User: The target is the NETI protein from Bacillales.

Target sequence: MASYEEFLEEKSKIDELVEKGYRIGKVEENLSGAFVDFERPNEKKQSEKKQLHILNPDTRKYFSNLLIAQQKNK

Starting nanobody, numbered sequentially along its chain: DVQLVESGGGLVQPGGSLRLSCAASGFTISSADMSWFRQAPGKEREFIGAIFWLIGFTYYADSEKGRFTISRDNSKNTLYLQMNSLRPEDTAVYYCAARDSRYSGSSPEYDYWGQGTLVTVSS

Computed backbone of the complex, before any changes:
Amino acid sequence: MASYEEFLEEKSKIDELVEKGYRIGKVEENLSGAFVDFERPNEKKQSEKKQLHILNPDTRKYFSNLLIAQQKNK
Amino acid sequence: DVQLVESGGGLVQPGGSLRLSCAASGFTISSADMSWFRQAPGKEREFIGAIFWLIGFTYYADSEKGRFTISRDNSKNTLYLQMNSLRPEDTAVYYCAARDSRYSGSSPEYDYWGQGTLVTVSS
């Protein structure tokens, strides 16, 4: 119950960035969770970057599958 | 008009299998988060699992892992629940539900519900 709501909250943050054109870049996983970098280019040829700290194990599965899907869309 | 219609319920013996369908109209299921719930007599409604819009990722409640599989067929605009190794405690009314996570954000509430389909597991 609480675990599902935590997953939905983290998933919502990820989905928002993807809809704004961000793609997953680097991922650093450790005992404190996963730090997931998101990047998109802007009009000035600079990279816009965001980072999310993901704690929920199901969210880790979610963004891993998203990363795989991201690489296949080429 | 958004509408969800479950079907496939019925009487089945313990150990049997059953596939439920949820036909959607008024929206495209691949643009929504879709879920299955069930409610046994005298009990609270129970979340079974979901399939999410963006990449079709599936999520299952801990209690239902291993026996139930959620899938969708976007060409038929239909959600499925495959149930195997059924037990008498699986007797319930099964509901499908939909939410548009792009507009609902992180809310766990579902905007649309079906009428339910009864599954009875009895020898």

All structures and binding outcomes here are computed predictions, not measurements.

Does Y59V/S107E, in CDR2 and CDR3, hurt the nanobody's binding?

Reply: Yes, it hurts predicted binding. Binder Y59 lies against target Y4, F7 and D58, while binder S107 only grazes target L8. The variant has no reliable placement. Losing the aromatic ring may be the cost, but the two swaps cannot be separated.

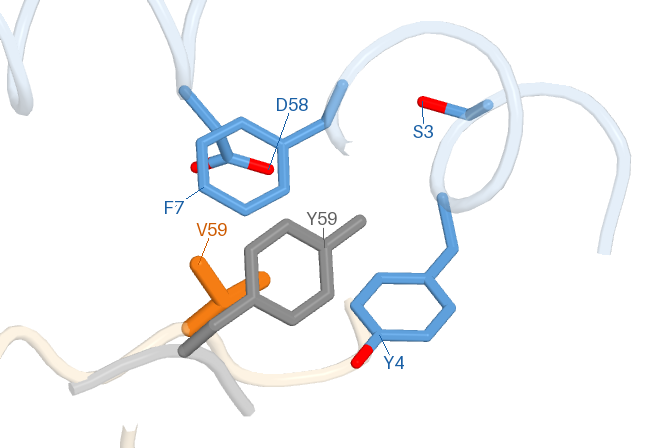
Y59V is shown near target Y4, F7 and D58, with the old side chain gray, the new one orange and target residues blue. The close-ups each come from a single predicted structure, whose polar contacts are dashed; the text goes by what most predictions agree on, which may be fewer bonds.

User: Quick question: does P108V in CDR3 make it bind better?

Reply: No, modelled binding stays about the same. Valine rests against target E5 and L8, which proline only brushes, and binder W53 gains a hydrogen bond to target D15. These contacts bring no clear benefit, so the starting design remains the parent.

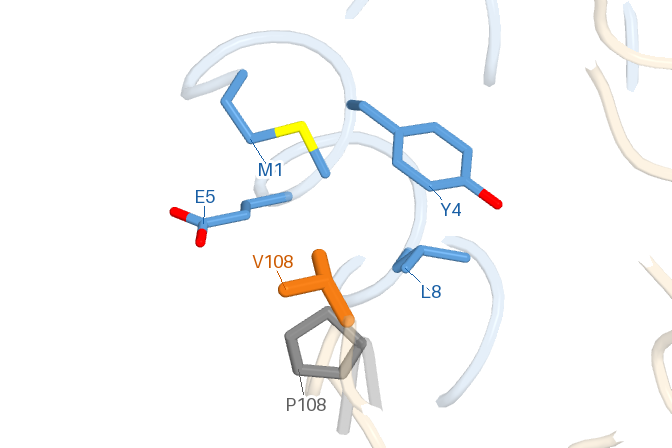
P108V is shown with target Y4, E5 and L8.

User: Tell me what S35I/G105A, in CDR1 and CDR3, does to affinity.

Reply: It lowers predicted affinity. Binder S35 and G105 make only glancing contact with target Y4 and S12, respectively, and the variant has no dependable pose. Both swaps add bulk, so crowding is possible, but neither can be singled out.

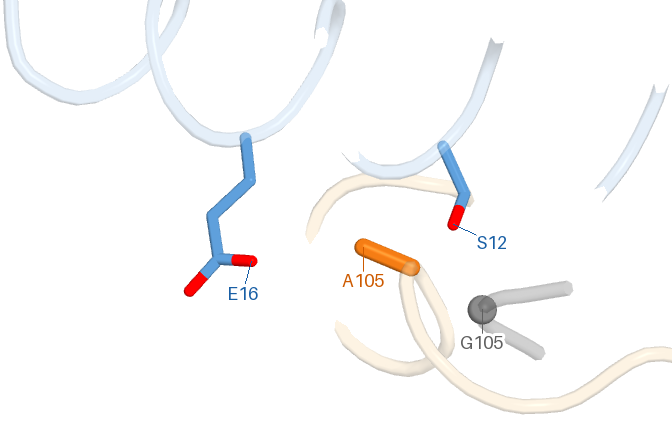
G105A is shown with target S12 and E16.

User: State how L54A in CDR2 alters the interaction.

Reply: The computed interaction is diminished. Binder L54 sits against target V18, and with alanine the complex cannot be placed confidently. A methyl group is probably too short to preserve that hydrophobic contact.

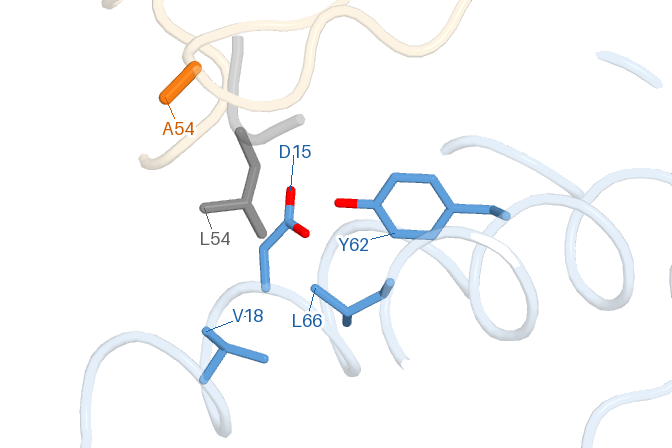
L54A is laid onto the parent's pose beside target D15, V18, Y62 and L66.

User: Is binding worse or better with I55L in CDR2?

Reply: Better in the prediction, so this variant becomes the parent. Local contacts don't explain it: isoleucine meets target Y62, N65 and L66, whereas leucine just skims target A69.

The benefit may come from neighbours resettling. Binder F52 trades target Y4 and L8 for Y62, and binder W53 exchanges contact with target E19 for a hydrogen bond to D15, although binder D33 now sits near that same negatively charged aspartate.

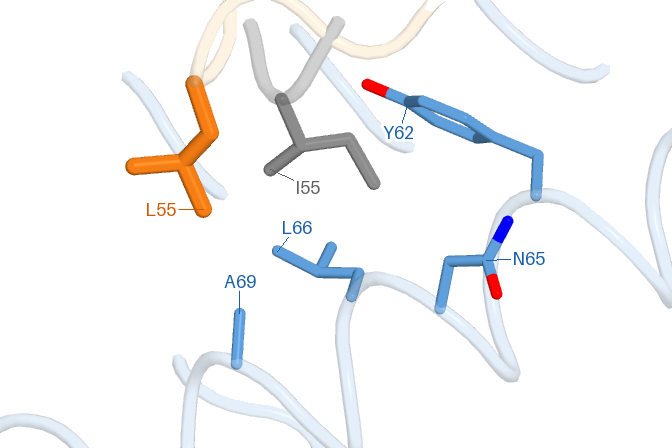
I55L is shown with target Y62, N65, L66 and A69.

User: Would the CDR2 variant F57Y bind less well than this parent?

Reply: Yes, it is expected to bind less well. Binder F57 touches target Y62, N65 and L66, and tyrosine keeps only the first two. The lost hydrophobic contact might matter in this parent, but it is thin evidence for a cause.

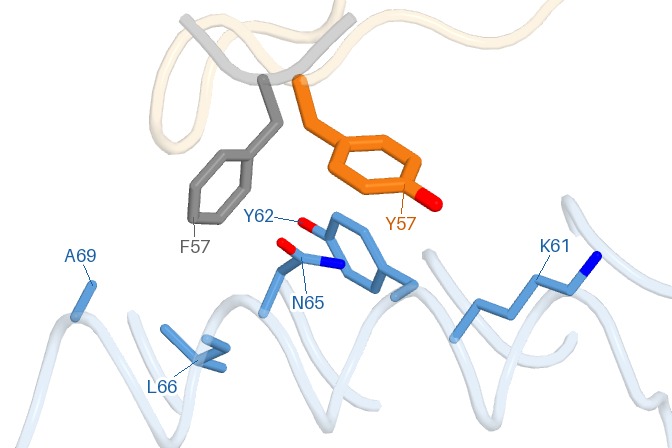
F57Y is shown with target Y62, N65 and L66.

User: Does Y59W in CDR2 hurt binding?

Reply: Yes, modelled binding suffers. Tryptophan still covers target Y4, F7 and D58 but lacks tyrosine's hydrogen bond to D58, suggesting that the hydroxyl is useful. Binder G105 gains a backbone hydrogen bond to target S12, while binder R99 loses its bond to the target L8 backbone and binder P108 leaves target E9.

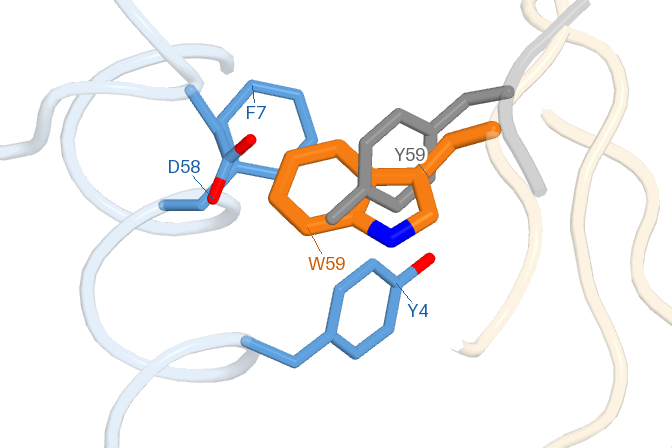
Y59W is shown with target Y4, F7 and D58.

User: Does W53H in CDR2 make it bind better?

Reply: No, it is predicted to bind worse. Binder W53 both leans on target D15 and hydrogen-bonds to it, while histidine holds no consistent contact, perhaps because its smaller ring cannot reach. Binder R99 and S101 also lose hydrogen bonds to target L8 and S12, respectively.

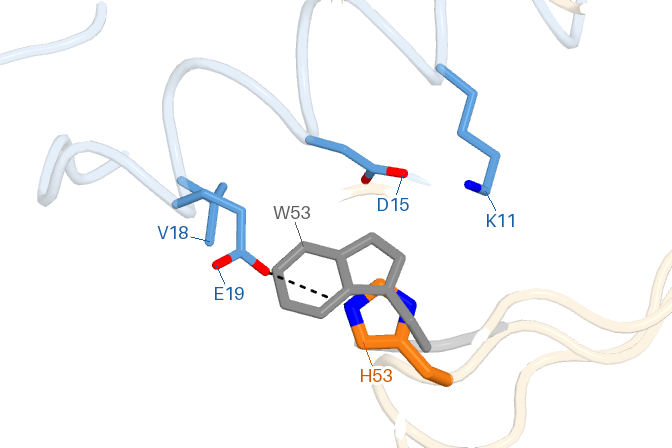
W53H is shown with target K11, D15, V18 and E19.

User: Tell me what F57T/R99V, in CDR2 and CDR3, does to affinity.

Reply: It lowers predicted affinity sharply. The swaps remove the ring lying against target Y62, N65 and L66, along with the arginine that hydrogen-bonds to target S12 and the L8 backbone. No trustworthy pose remains. Both replacements may be too short, though their shares of the loss are unknown.

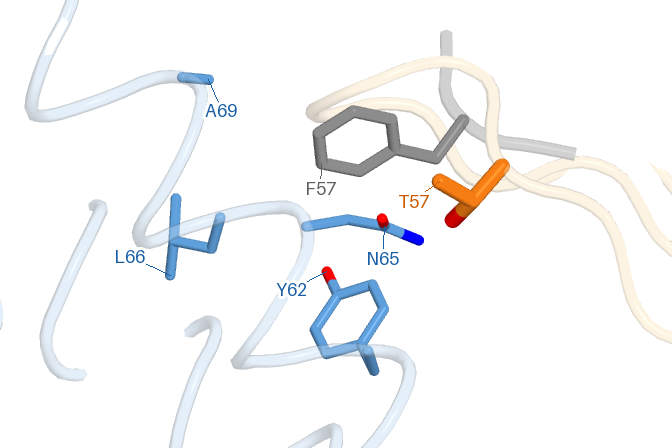
F57T is shown with target Y62, N65, L66 and A69.

User: State how D33G/S107G, in CDR1 and CDR3, alters the interaction.

Reply: The modelled interaction is greatly diminished. Binder D33 forms a salt bridge with target K11, whereas binder S107 hardly reaches target E9. The variant has no reliable placement. Losing the bridge is a plausible cause, but either glycine could also loosen its loop.

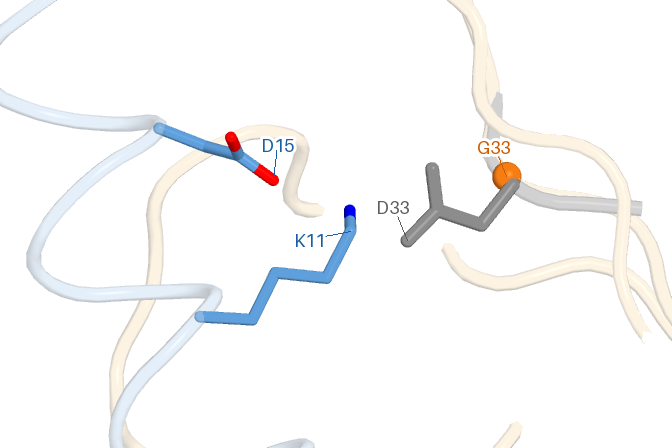
D33G is laid onto the parent's pose beside target K11 and D15.

User: Is binding worse or better with R99M in CDR3?

Reply: Worse, as predicted. Arginine touches target L8 and hydrogen-bonds to its backbone and to target S12. Methionine's side chain cannot donate those bonds and finds no lasting contact. The pose shifts and binder W53 loses its bond to target D15, so arginine may help position the binder.

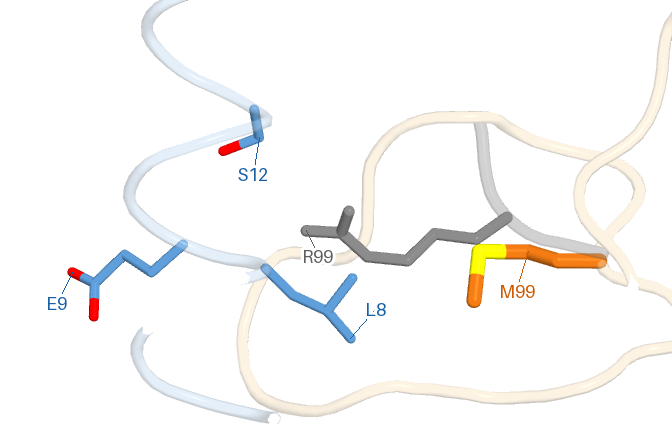
R99M is shown with target L8, E9 and S12.

User: Would the CDR3 variant S106Y/P108V bind less well than the parent?

Reply: No, it is expected to bind better, and both swaps join I55L in the parent. Binder S106 only brushes target E9 and K13, but tyrosine lies along target S12, K13 and E16 and hydrogen-bonds to E16. Valine keeps proline's contacts with target E5, L8 and E9. Broader coverage of this helix may help, but the gain belongs to the pair.

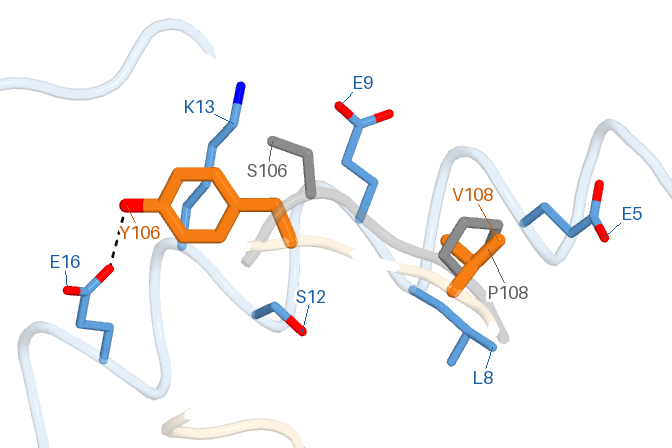
S106Y/P108V is shown with target E5, L8, E9, S12, K13 and E16.

User: Does F57Y hurt binding on this parent?

Reply: No, here it helps predicted binding and is carried forward. Tyrosine again keeps target Y62 and N65 and loses L66, so its own contacts don't explain the reversal. This time binder F52, L55 and Y59 gain contacts with target L8, A69 and Y4, respectively, although binder F52 leaves target Y62 and binder R99 loses its bond to the target L8 backbone. The altered CDR3 may let the interface settle differently around tyrosine.

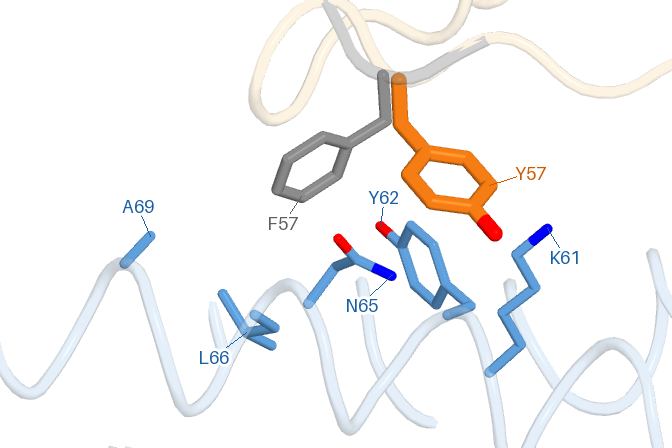
F57Y is shown with target Y62, N65, L66 and A69.

User: Quick question: does Y106G in CDR3 make it bind better?

Reply: No, computed binding stays about the same, and the parent keeps tyrosine. Glycine gives up target S12, K13 and E16 and only grazes E9, while binder S101 picks up target S12. Tyrosine's contacts therefore look dispensable here, which cautions against crediting them for the earlier gain.

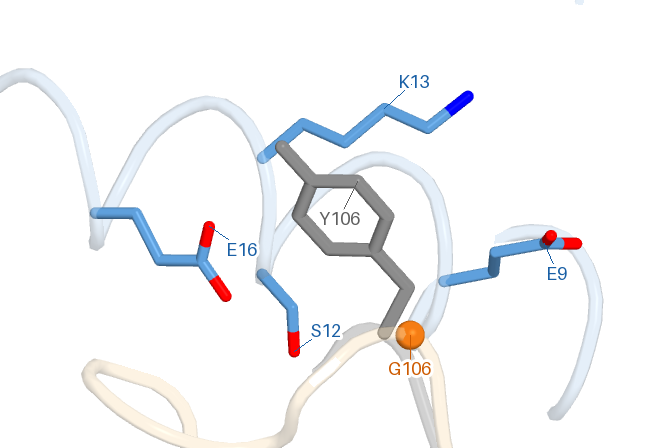
Y106G is shown with target E9, S12, K13 and E16.

User: Tell me what the CDR2 reversion L55I does to affinity.

Reply: It greatly lowers predicted affinity. Binder L55 now lies against target N65, L66 and A69, and isoleucine misses A69. Binder F37, V108 and Y110 also lose packing against target Y4, E9 and L8, respectively, though Y110 gains a hydrogen bond to target Y4. Isoleucine branches closer to the backbone, which may seat the loop less well in both backgrounds.

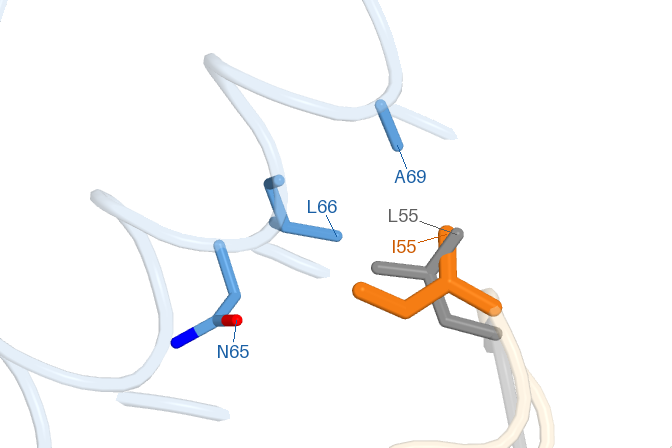
L55I is shown with target N65, L66 and A69.

User: State how D33R in CDR1 alters the interaction.

Reply: The predicted interaction is severely diminished. The salt bridge to target K11 disappears, and arginine only skims target Y4 and L8. The pose shifts, breaking contacts of binder F37, W53 and L54 with target Y4, D15 and V18, respectively. Pairing with target K11 apparently matters more than relieving repulsion from target D15.

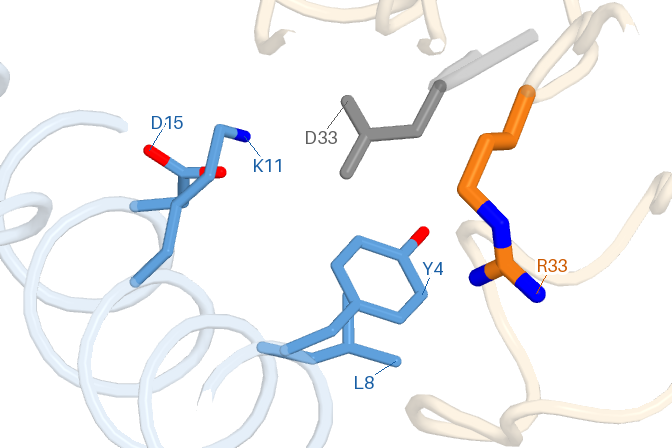
D33R is shown with target Y4, L8, K11 and D15.

User: Which design comes out best overall?

Reply: The nanobody carrying I55L/F57Y/S106Y/P108V. It is predicted to bind far better than the starting design, with moderate confidence in its interface.

Final sequence: DVQLVESGGGLVQPGGSLRLSCAASGFTISSADMSWFRQAPGKEREFIGAIFWLLGYTYYADSEKGRFTISRDNSKNTLYLQMNSLRPEDTAVYYCAARDSRYSGYSVEYDYWGQGTLVTVSS

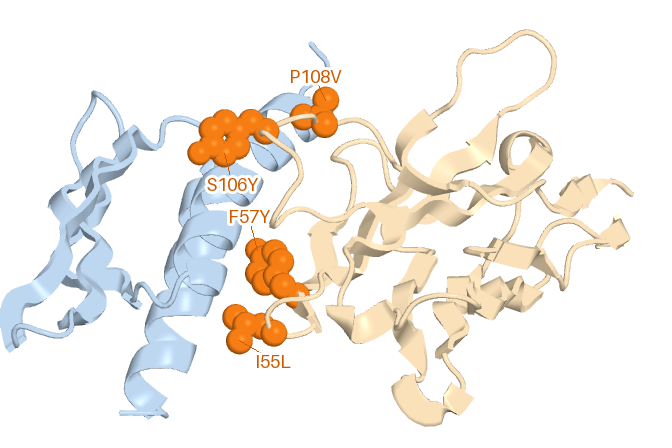
The final complex shows the target in pale blue and the binder in pale orange, with side chains that differ from the start as orange spheres.

User: What does this target want from a binder?

Reply: The predictions favor a hydrophobic, aromatic CDR2 against the target's helices. That means tryptophan at binder position 53 to bond with target D15, leucine at 54 against target V18 and L66, leucine at 55 against target N65, L66 and A69, and tyrosine at 59 to cover target Y4 and F7 and bond with D58. Binder position 57 suits an aromatic ring beside target Y62 and N65, with tyrosine preferred only once S106Y/P108V is present.

They also favor two polar anchors: binder D33 opposite target K11, and binder R99 reaching target S12. The binder's Y106/V108 pair helps, although position 106 also tolerates glycine.

The predictions argue against a positive charge at binder position 33, smaller side chains at 53 or 54, isoleucine at 55, tryptophan at 59 and a nonpolar residue at 99. Extra contacts alone do not ensure better predicted binding, and a swap's value can change with the rest of the binder.